# Antibody Fv mutations at the surface of an addiction module toxin

The target was a bacterial addiction module toxin: MLTIKYTKQFKKSLKKMTRQGKDLNKLFEIVSLLKSKHAIPKKNRDHALQGRYRGTIGVRELHIEPDWLLVYQIIDDELVLILVDTGSHSDLF

The starting antibody Fv was: VH: EVQLVESGGGLVQPGGSLRLSCAASGFTLSDYSMNWVRQAPGKGLEWVSWIFDITGATYYADSVKGRFTISRDNAKNSLSLQMNSLRDEDTAVYYCARDFGPFIPDGMDVWGQGTTVTVSS VL: DIQMTQSPSSVSASVGDRVTITCRASQGIKNHLAWYQQKPGKAPKFLIYAASSLASGVPSRFSGSGSGTDFTLTISSLQPEDFATYYCLQYLGPPATFGGGTKVEIK

A model of the two together, with the target as the first chain:
Amino acid sequence: MLTIKYTKQFKKSLKKMTRQGKDLNKLFEIVSLLKSKHAIPKKNRDHALQGRYRGTIGVRELHIEPDWLLVYQIIDDELVLILVDTGSHSDLF
Amino acid sequence: EVQLVESGGGLVQPGGSLRLSCAASGFTLSDYSMNWVRQAPGKGLEWVSWIFDITGATYYADSVKGRFTISRDNAKNSLSLQMNSLRDEDTAVYYCARDFGPFIPDGMDVWGQGTTVTVSS
Amino acid sequence: DIQMTQSPSSVSASVGDRVTITCRASQGIKNHLAWYQQKPGKAPKFLIYAASSLASGVPSRFSGSGSGTDFTLTISSLQPEDFATYYCLQYLGPPATFGGGTKVEIK
């Protein structure tokens, strides 16, 4: 199991998703898969981002819903999962 | 030292209302998700309500939906449970308990000692 | 809602006995299961989280195992202070659900 950390930006963005009526149980489920290092379903289109994301290399993205994304990073040698940000494609990119 | 202390229990008639409080010390309450759990006399533990630390989103057991409201006051470092339309079956010891949120699978690590609610005519 | 079936409802045992308590979830909960000990008139005490991880200060005679739907709490050699009621909790996501409890009594 990975240790979870999350950024201040992730917390702010998650509050926005909640105000928009997003179903937080979908997020809880996918994060559970990530922290246990289980395979992510194909429907979630998990993939590595090219280059830097806001100054950071090695960031990944998946789709909780078609236009609700989770941006995250796994630091394997520290066993850490960082929840970097969340939101629509236009919010994040 | 990390502590939770419940208060506000008492005797109330069916259909009445009561507000429970839970004071946190030794930690910042808003950094944790918070629960209410109850235990009727001679019975097991029953989860009642939860508030998500990050968003403030609230969740309730079916048995209390529409009647109970969980809330927190970050300035007072306290949690509350507003209980309306009380029934005999709501008679229980009420505990508050903290957890690390849905992303950390650690369960409820710190509990208060409970406050007793008695609903009877 | 995920239902938790805990068994047995009670067990009579002697000091030194090995005691085994089980919980079964109505659907998969991965390792999102905790165990609590409760003595009369006291709040529940945190024993085990993530199915098998001991909480701080819990004696090594306590152990947890299982994943998915079937979980076990074991007390390898029962001590006088272990006579109590034990509860499992699933916390995969709200709503959380407790098992019905297992009372461990002196024989």

Binder residues are labelled HC (heavy chain) or LC (light chain), and unlabelled residues belong to the toxin. Numbering is sequential along each chain and follows no antibody scheme. Every structure and every effect on binding described here was computed, not measured.

The site was a largely helical face of the toxin. Its helices supplied the hydrophobic L14, L24, L27, F28 and V31, together with polar residues such as K11, K15, S32 and K35, while strands contributed I4, Y6 and L83.

In the starting model, CDR-H2 lay along the helices, with HC I54 and HC T55 around L14, and HC W50 and HC F52 against F28. HC P102 and LC P94 also met F28. From CDR-H3, HC F103 reached both strands and helices, and in CDR-L1, LC K30 made a hydrogen bond to S32. Each mutant was built on the running best and compared with it.

## HC I54->G

Predicted affinity following HC I54->G turned out lower, and the starting design remained the running best. This CDR-H2 isoleucine had rested against Y6, K11 and L14. The glycine mutant could not be placed reliably on the toxin, so any explanation is tentative. Removing the side chain presumably gave up that hydrophobic contact and may also have loosened the loop.

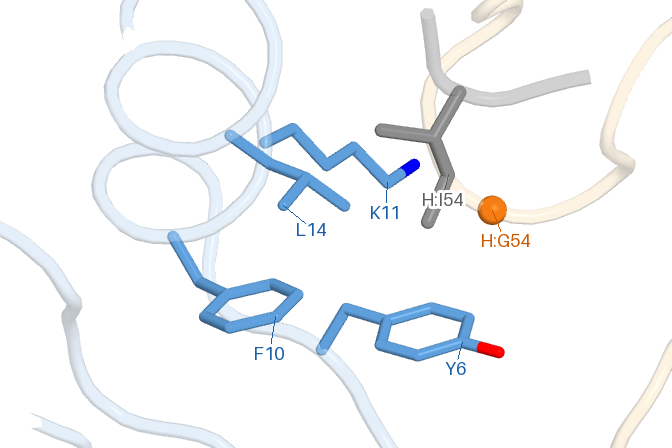
HC I54->G beside toxin Y6, F10, K11 and L14, with the old side chain in gray, the new residue in orange and the toxin's residues in blue. In every panel, a dashed line is a polar contact in that particular model; some don't hold up in repeat predictions, and the text doesn't count them.

## HC F103->V

Set against the running best, HC F103->V was a far stronger predicted binder, and it was carried forward. The phenylalanine had contacted I4, Y6, L27, F28, V31 and L83, with a backbone hydrogen bond to K35. Valine kept only the strand residues I4, Y6 and L83.

Its CDR-H3 neighbours changed too: HC P102 traded F28 for I4, and HC I104 gained both I4 and F28. The ring had probably been too bulky to let the rest of the loop settle, despite its own extensive contacts.

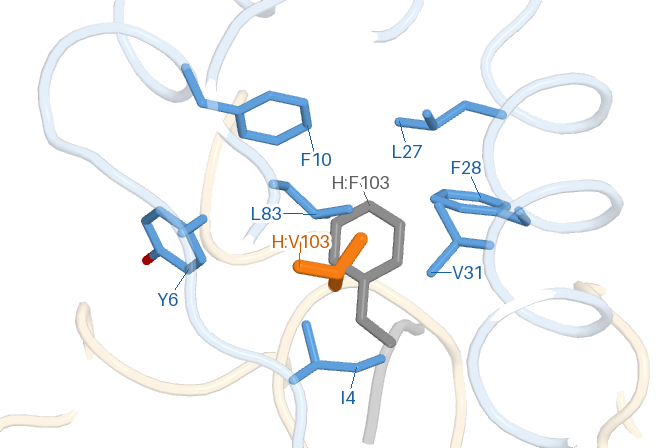
HC F103->V among toxin I4, Y6, L27, F28, V31 and L83.

## LC K30->L

Predicted affinity went up with LC K30->L, which became the running best. By this stage the CDR-L1 lysine lay against L33. Leucine covered S32, L33 and H38, although LC H32 lost a hydrogen bond to S32. A branched hydrophobic side chain plausibly suited the patch around L33 better than a flexible one whose charge needed to stay hydrated.

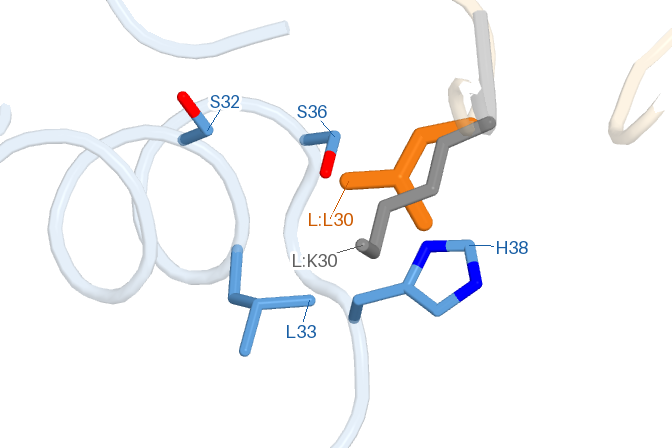
LC K30->L near toxin S32, L33, S36 and H38.

## HC Y59->I

The thing to know about HC Y59->I is that it greatly weakened the modelled interaction, so tyrosine stayed. Its ring had leaned on F28 from CDR-H2, whereas isoleucine found no lasting contact. HC P105 picked up F28, but HC P102 lost I4, LC L30 lost S32 and LC A50 lost M1. The aromatic pairing may therefore have helped position both antibody chains.

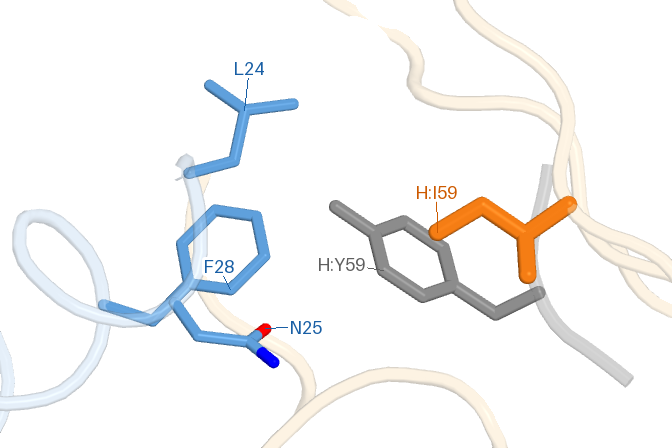
HC Y59->I with toxin L24, N25 and F28.

## HC A57->Y

For HC A57->Y the computed binding outlook was negative, and the mutation was dropped. Alanine at this CDR-H2 position had only grazed L24. Tyrosine engaged L24 properly, but HC Y59 came away from F28. The added ring seems to have bought its contact at the expense of a more useful one nearby.

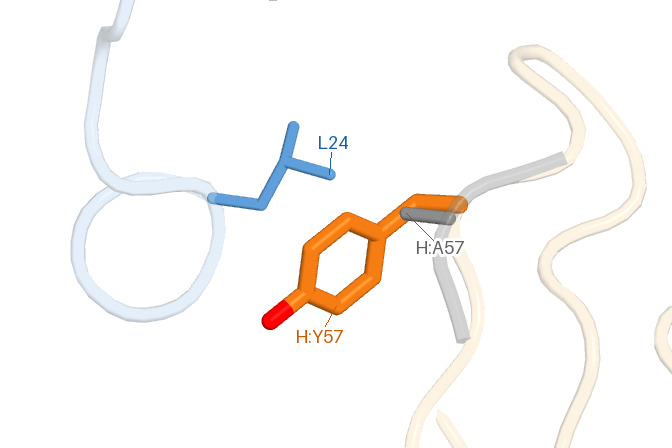
HC A57->Y next to toxin L24.

## HC I54->E

After HC I54->E, predicted affinity came out much lower, and isoleucine was retained. Glutamate stayed against K11 and formed a salt bridge with it, but gave up Y6 and L14. HC Y59 also lost F28, HC P102 lost I4 and HC V103 lost L83.

New hydrogen bonds from LC H32 to S32 and from the LC P94 backbone to N25 did not compensate, nor did HC P105 reaching F28. The charge pair probably could not repay the cost of bringing a carboxylate into a partly hydrophobic site.

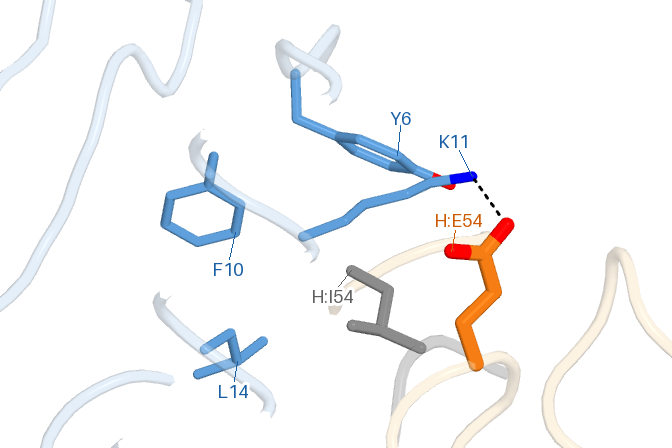
HC I54->E beside toxin Y6, F10, K11 and L14.

## HC V103->Y

Compared with the running best, HC V103->Y was a weaker binder in the model, so valine stayed. Tyrosine kept I4, Y6 and L83 and added L27 and V31. HC I104 gained a backbone hydrogen bond to K35 but lost S32, and HC P102 lost I4. As with phenylalanine, a ring here reached more of the toxin while apparently compromising the fit of its neighbours.

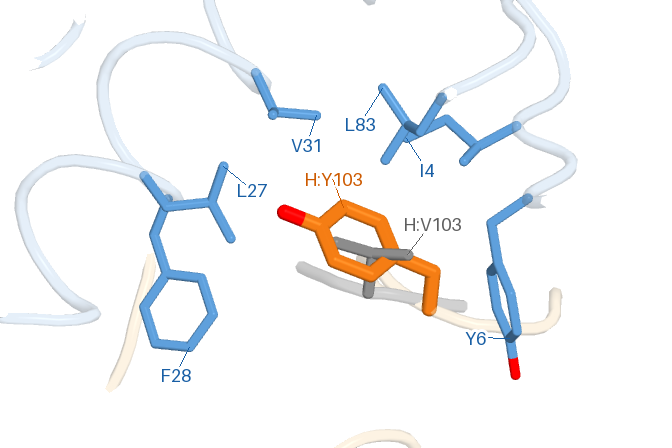
HC V103->Y among toxin I4, Y6, L27, F28, V31 and L83.

## HC I54->W

Predicted affinity fell sharply with HC I54->W, and the running best stood. Tryptophan still touched Y6, K11 and L14, and added a hydrogen bond to the K11 backbone. The two light-chain hydrogen bonds seen with glutamate also returned. However, HC P102 and HC V103 both lost I4, and LC A50 lost M1. Making room for the indole probably shifted CDR-H3 away from the strand.

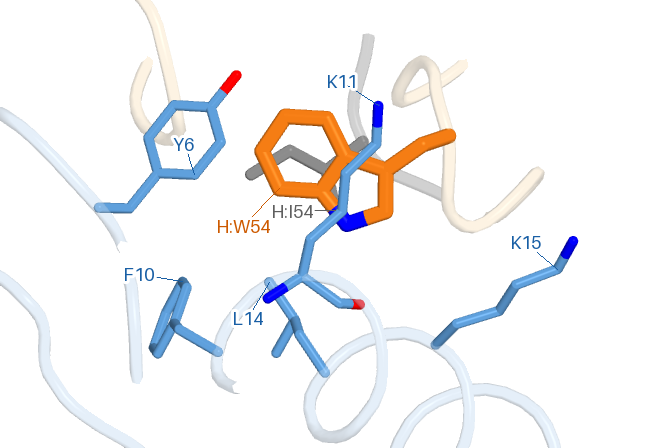
HC I54->W beside toxin Y6, F10, K11, L14 and K15.

## HC G107->P

The main point about HC G107->P is that it strengthened the predicted interaction, and it joined the running best. Neither glycine nor proline made persistent contact with the toxin from this CDR-H3 position, but nearby HC P105 gained F28. The benefit was probably indirect: proline restricts the backbone and may have held the loop in a shape suited to the site.

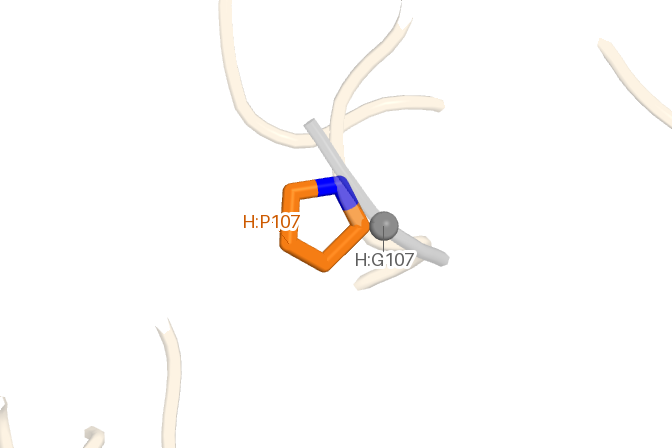
HC G107->P, with no toxin residue close enough to be drawn.

## HC D53->I

The computed outlook for HC D53->I was strongly negative, and aspartate was kept. Both residues merely brushed Y6, and nothing else changed at the interface, so the contacts did not explain the result. Aspartate often stabilizes turns through local hydrogen bonds, but such a role in this CDR-H2 remained a conjecture.

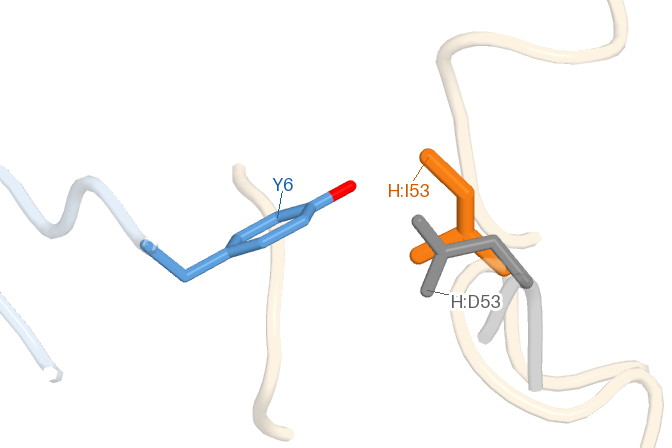
HC D53->I near toxin Y6.

## HC T58->K

Predicted affinity following HC T58->K turned out essentially unchanged, and the running best kept its threonine. Neither side chain engaged the toxin consistently. This CDR-H2 position probably faced solvent, where a longer, charged residue could be accommodated at little cost or benefit.

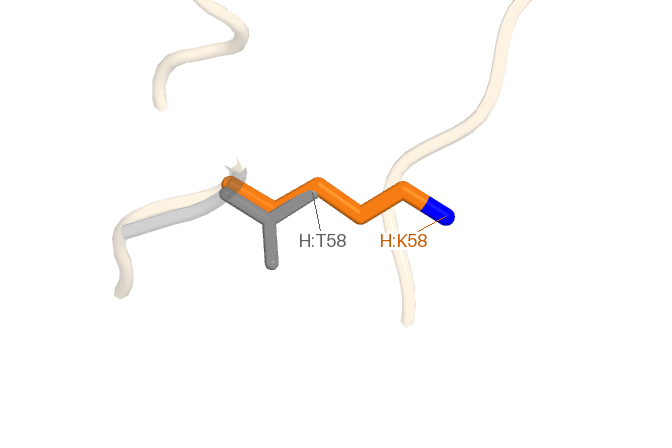
HC T58->K, with no toxin residue near enough to show.

## HC F52->W

Against the running best, HC F52->W was a weaker predicted binder and was set aside. Tryptophan preserved the phenylalanine's contacts with L14, L24 and F28 and extended to L27. Meanwhile HC T55 lost L14, HC Y59 lost F28 and LC L30 lost S32. The larger ring may have acted as a wedge between CDR-H2 and the helices.

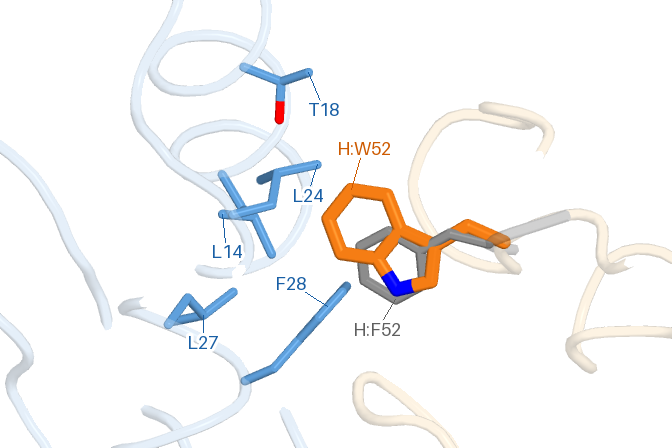
HC F52->W among toxin L14, T18, L24, L27 and F28.

## HC A57->F

Predicted affinity went down with HC A57->F, so alanine remained. Like tyrosine, phenylalanine turned a glancing contact with L24 into a full one while HC Y59 lost F28. The same exchange without the hydroxyl pointed to the bulk of the ring as the likely problem.

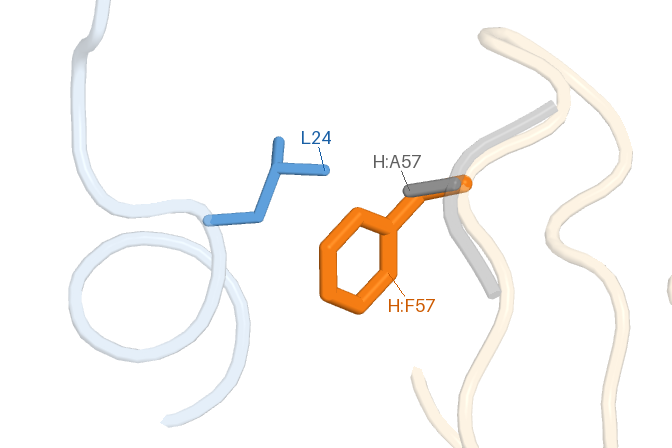
HC A57->F next to toxin L24.

## HC F52->H

What mattered about HC F52->H was that it strengthened the modelled interaction, making this mutant the running best. Histidine kept F28 but let go of L14 and L24. Elsewhere, HC I54 gained K15 and HC V103 gained F10. A smaller, more polar ring may have let both loops sit closer while still offering F28 a flat partner.

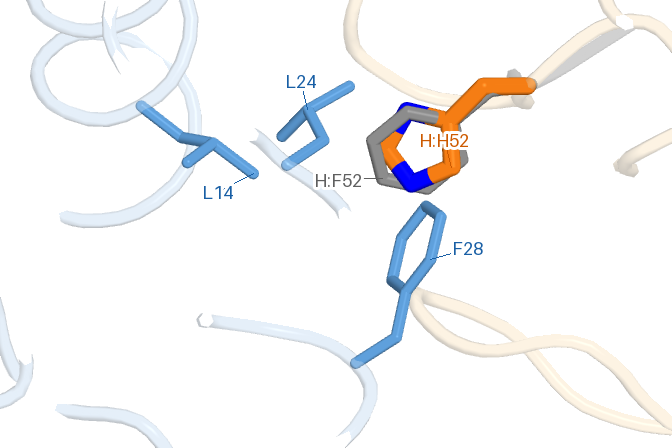
HC F52->H with toxin L14, L24 and F28.

## HC H52->I

With HC H52->I the predicted outlook for binding was unfavourable, and histidine stayed. Isoleucine likewise contacted only F28, but HC I54 lost K15 and HC T55 lost T18 and L24. Being smaller than phenylalanine was apparently not enough. Histidine's flat shape or its polarity probably helped seat the loop, though this mutant could not distinguish the two.

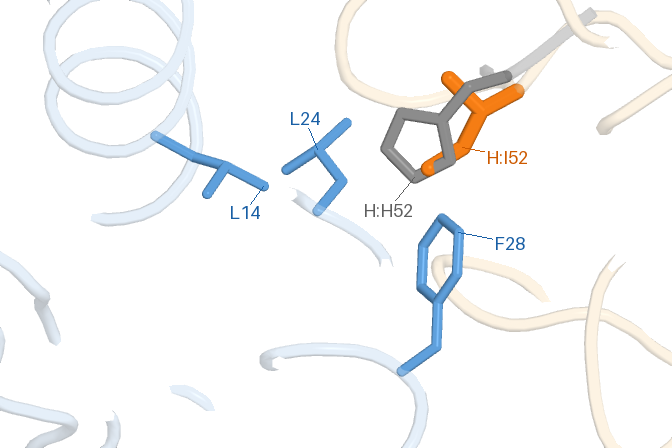
HC H52->I with toxin L14, L24 and F28.

## HC T55->H

Computed affinity after HC T55->H proved much lower, and threonine was retained. Both residues met L14, T18 and L24 from CDR-H2, so the contacts offered no explanation. The imidazole may simply have fitted less comfortably than the compact threonine among the same neighbours.

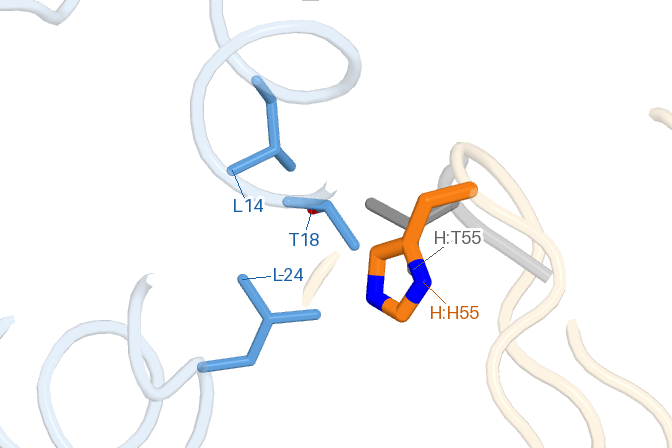
HC T55->H among toxin L14, T18 and L24.

## The resulting design and what the toxin favoured

The overall best design combined HC F52->H, HC F103->V, HC G107->P and LC K30->L. Its predicted binding was far better than that of the starting Fv, and its interface was modelled with confidence.

Its sequence was: VH: EVQLVESGGGLVQPGGSLRLSCAASGFTLSDYSMNWVRQAPGKGLEWVSWIHDITGATYYADSVKGRFTISRDNAKNSLSLQMNSLRDEDTAVYYCARDFGPVIPDPMDVWGQGTTVTVSS VL: DIQMTQSPSSVSASVGDRVTITCRASQGILNHLAWYQQKPGKAPKFLIYAASSLASGVPSRFSGSGSGTDFTLTISSLQPEDFATYYCLQYLGPPATFGGGTKVEIK

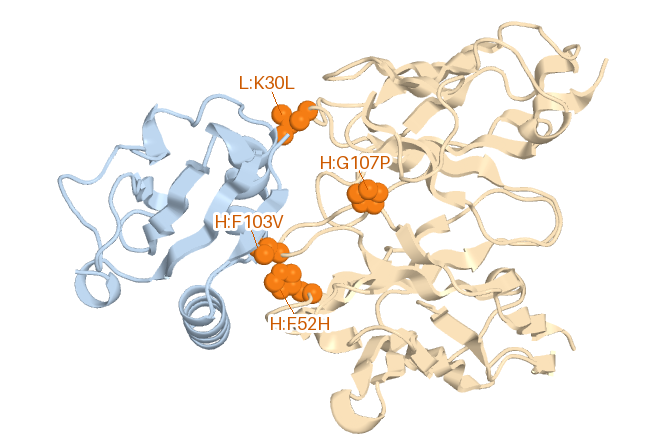
The whole final complex, with the toxin in pale blue, the Fv in pale orange and the side chains that differ from the start as orange spheres.

The predictions favoured a binder that surrounded toxin F28, here with HC W50, HC H52, HC Y59, HC I104, HC P105 and LC P94. Among the residues tried, the small histidine ring did best at HC 52, and tyrosine was much preferred to isoleucine at HC 59.

Away from F28, they favoured compact, branched side chains: valine at HC 103 against I4, Y6, F10 and L83, isoleucine at HC 54 against Y6 and the helix from F10 to K15, and threonine at HC 55 among L14, T18 and L24. Leucine suited LC 30, beside L33. Aspartate at HC 53 and proline at HC 107 were preferred despite little or no direct contact, possibly because they shaped their loops. The final model also held a salt bridge from HC D106 to K35 and a hydrogen bond from LC N31 to S36, though neither position was mutated.

The predictions argued against large rings at HC 52, HC 54, HC 57 and HC 103, against histidine at HC 55, and against glycine or glutamate at HC 54. On this surface, the modelled fit of a whole loop generally seemed to count for more than the reach of any one side chain.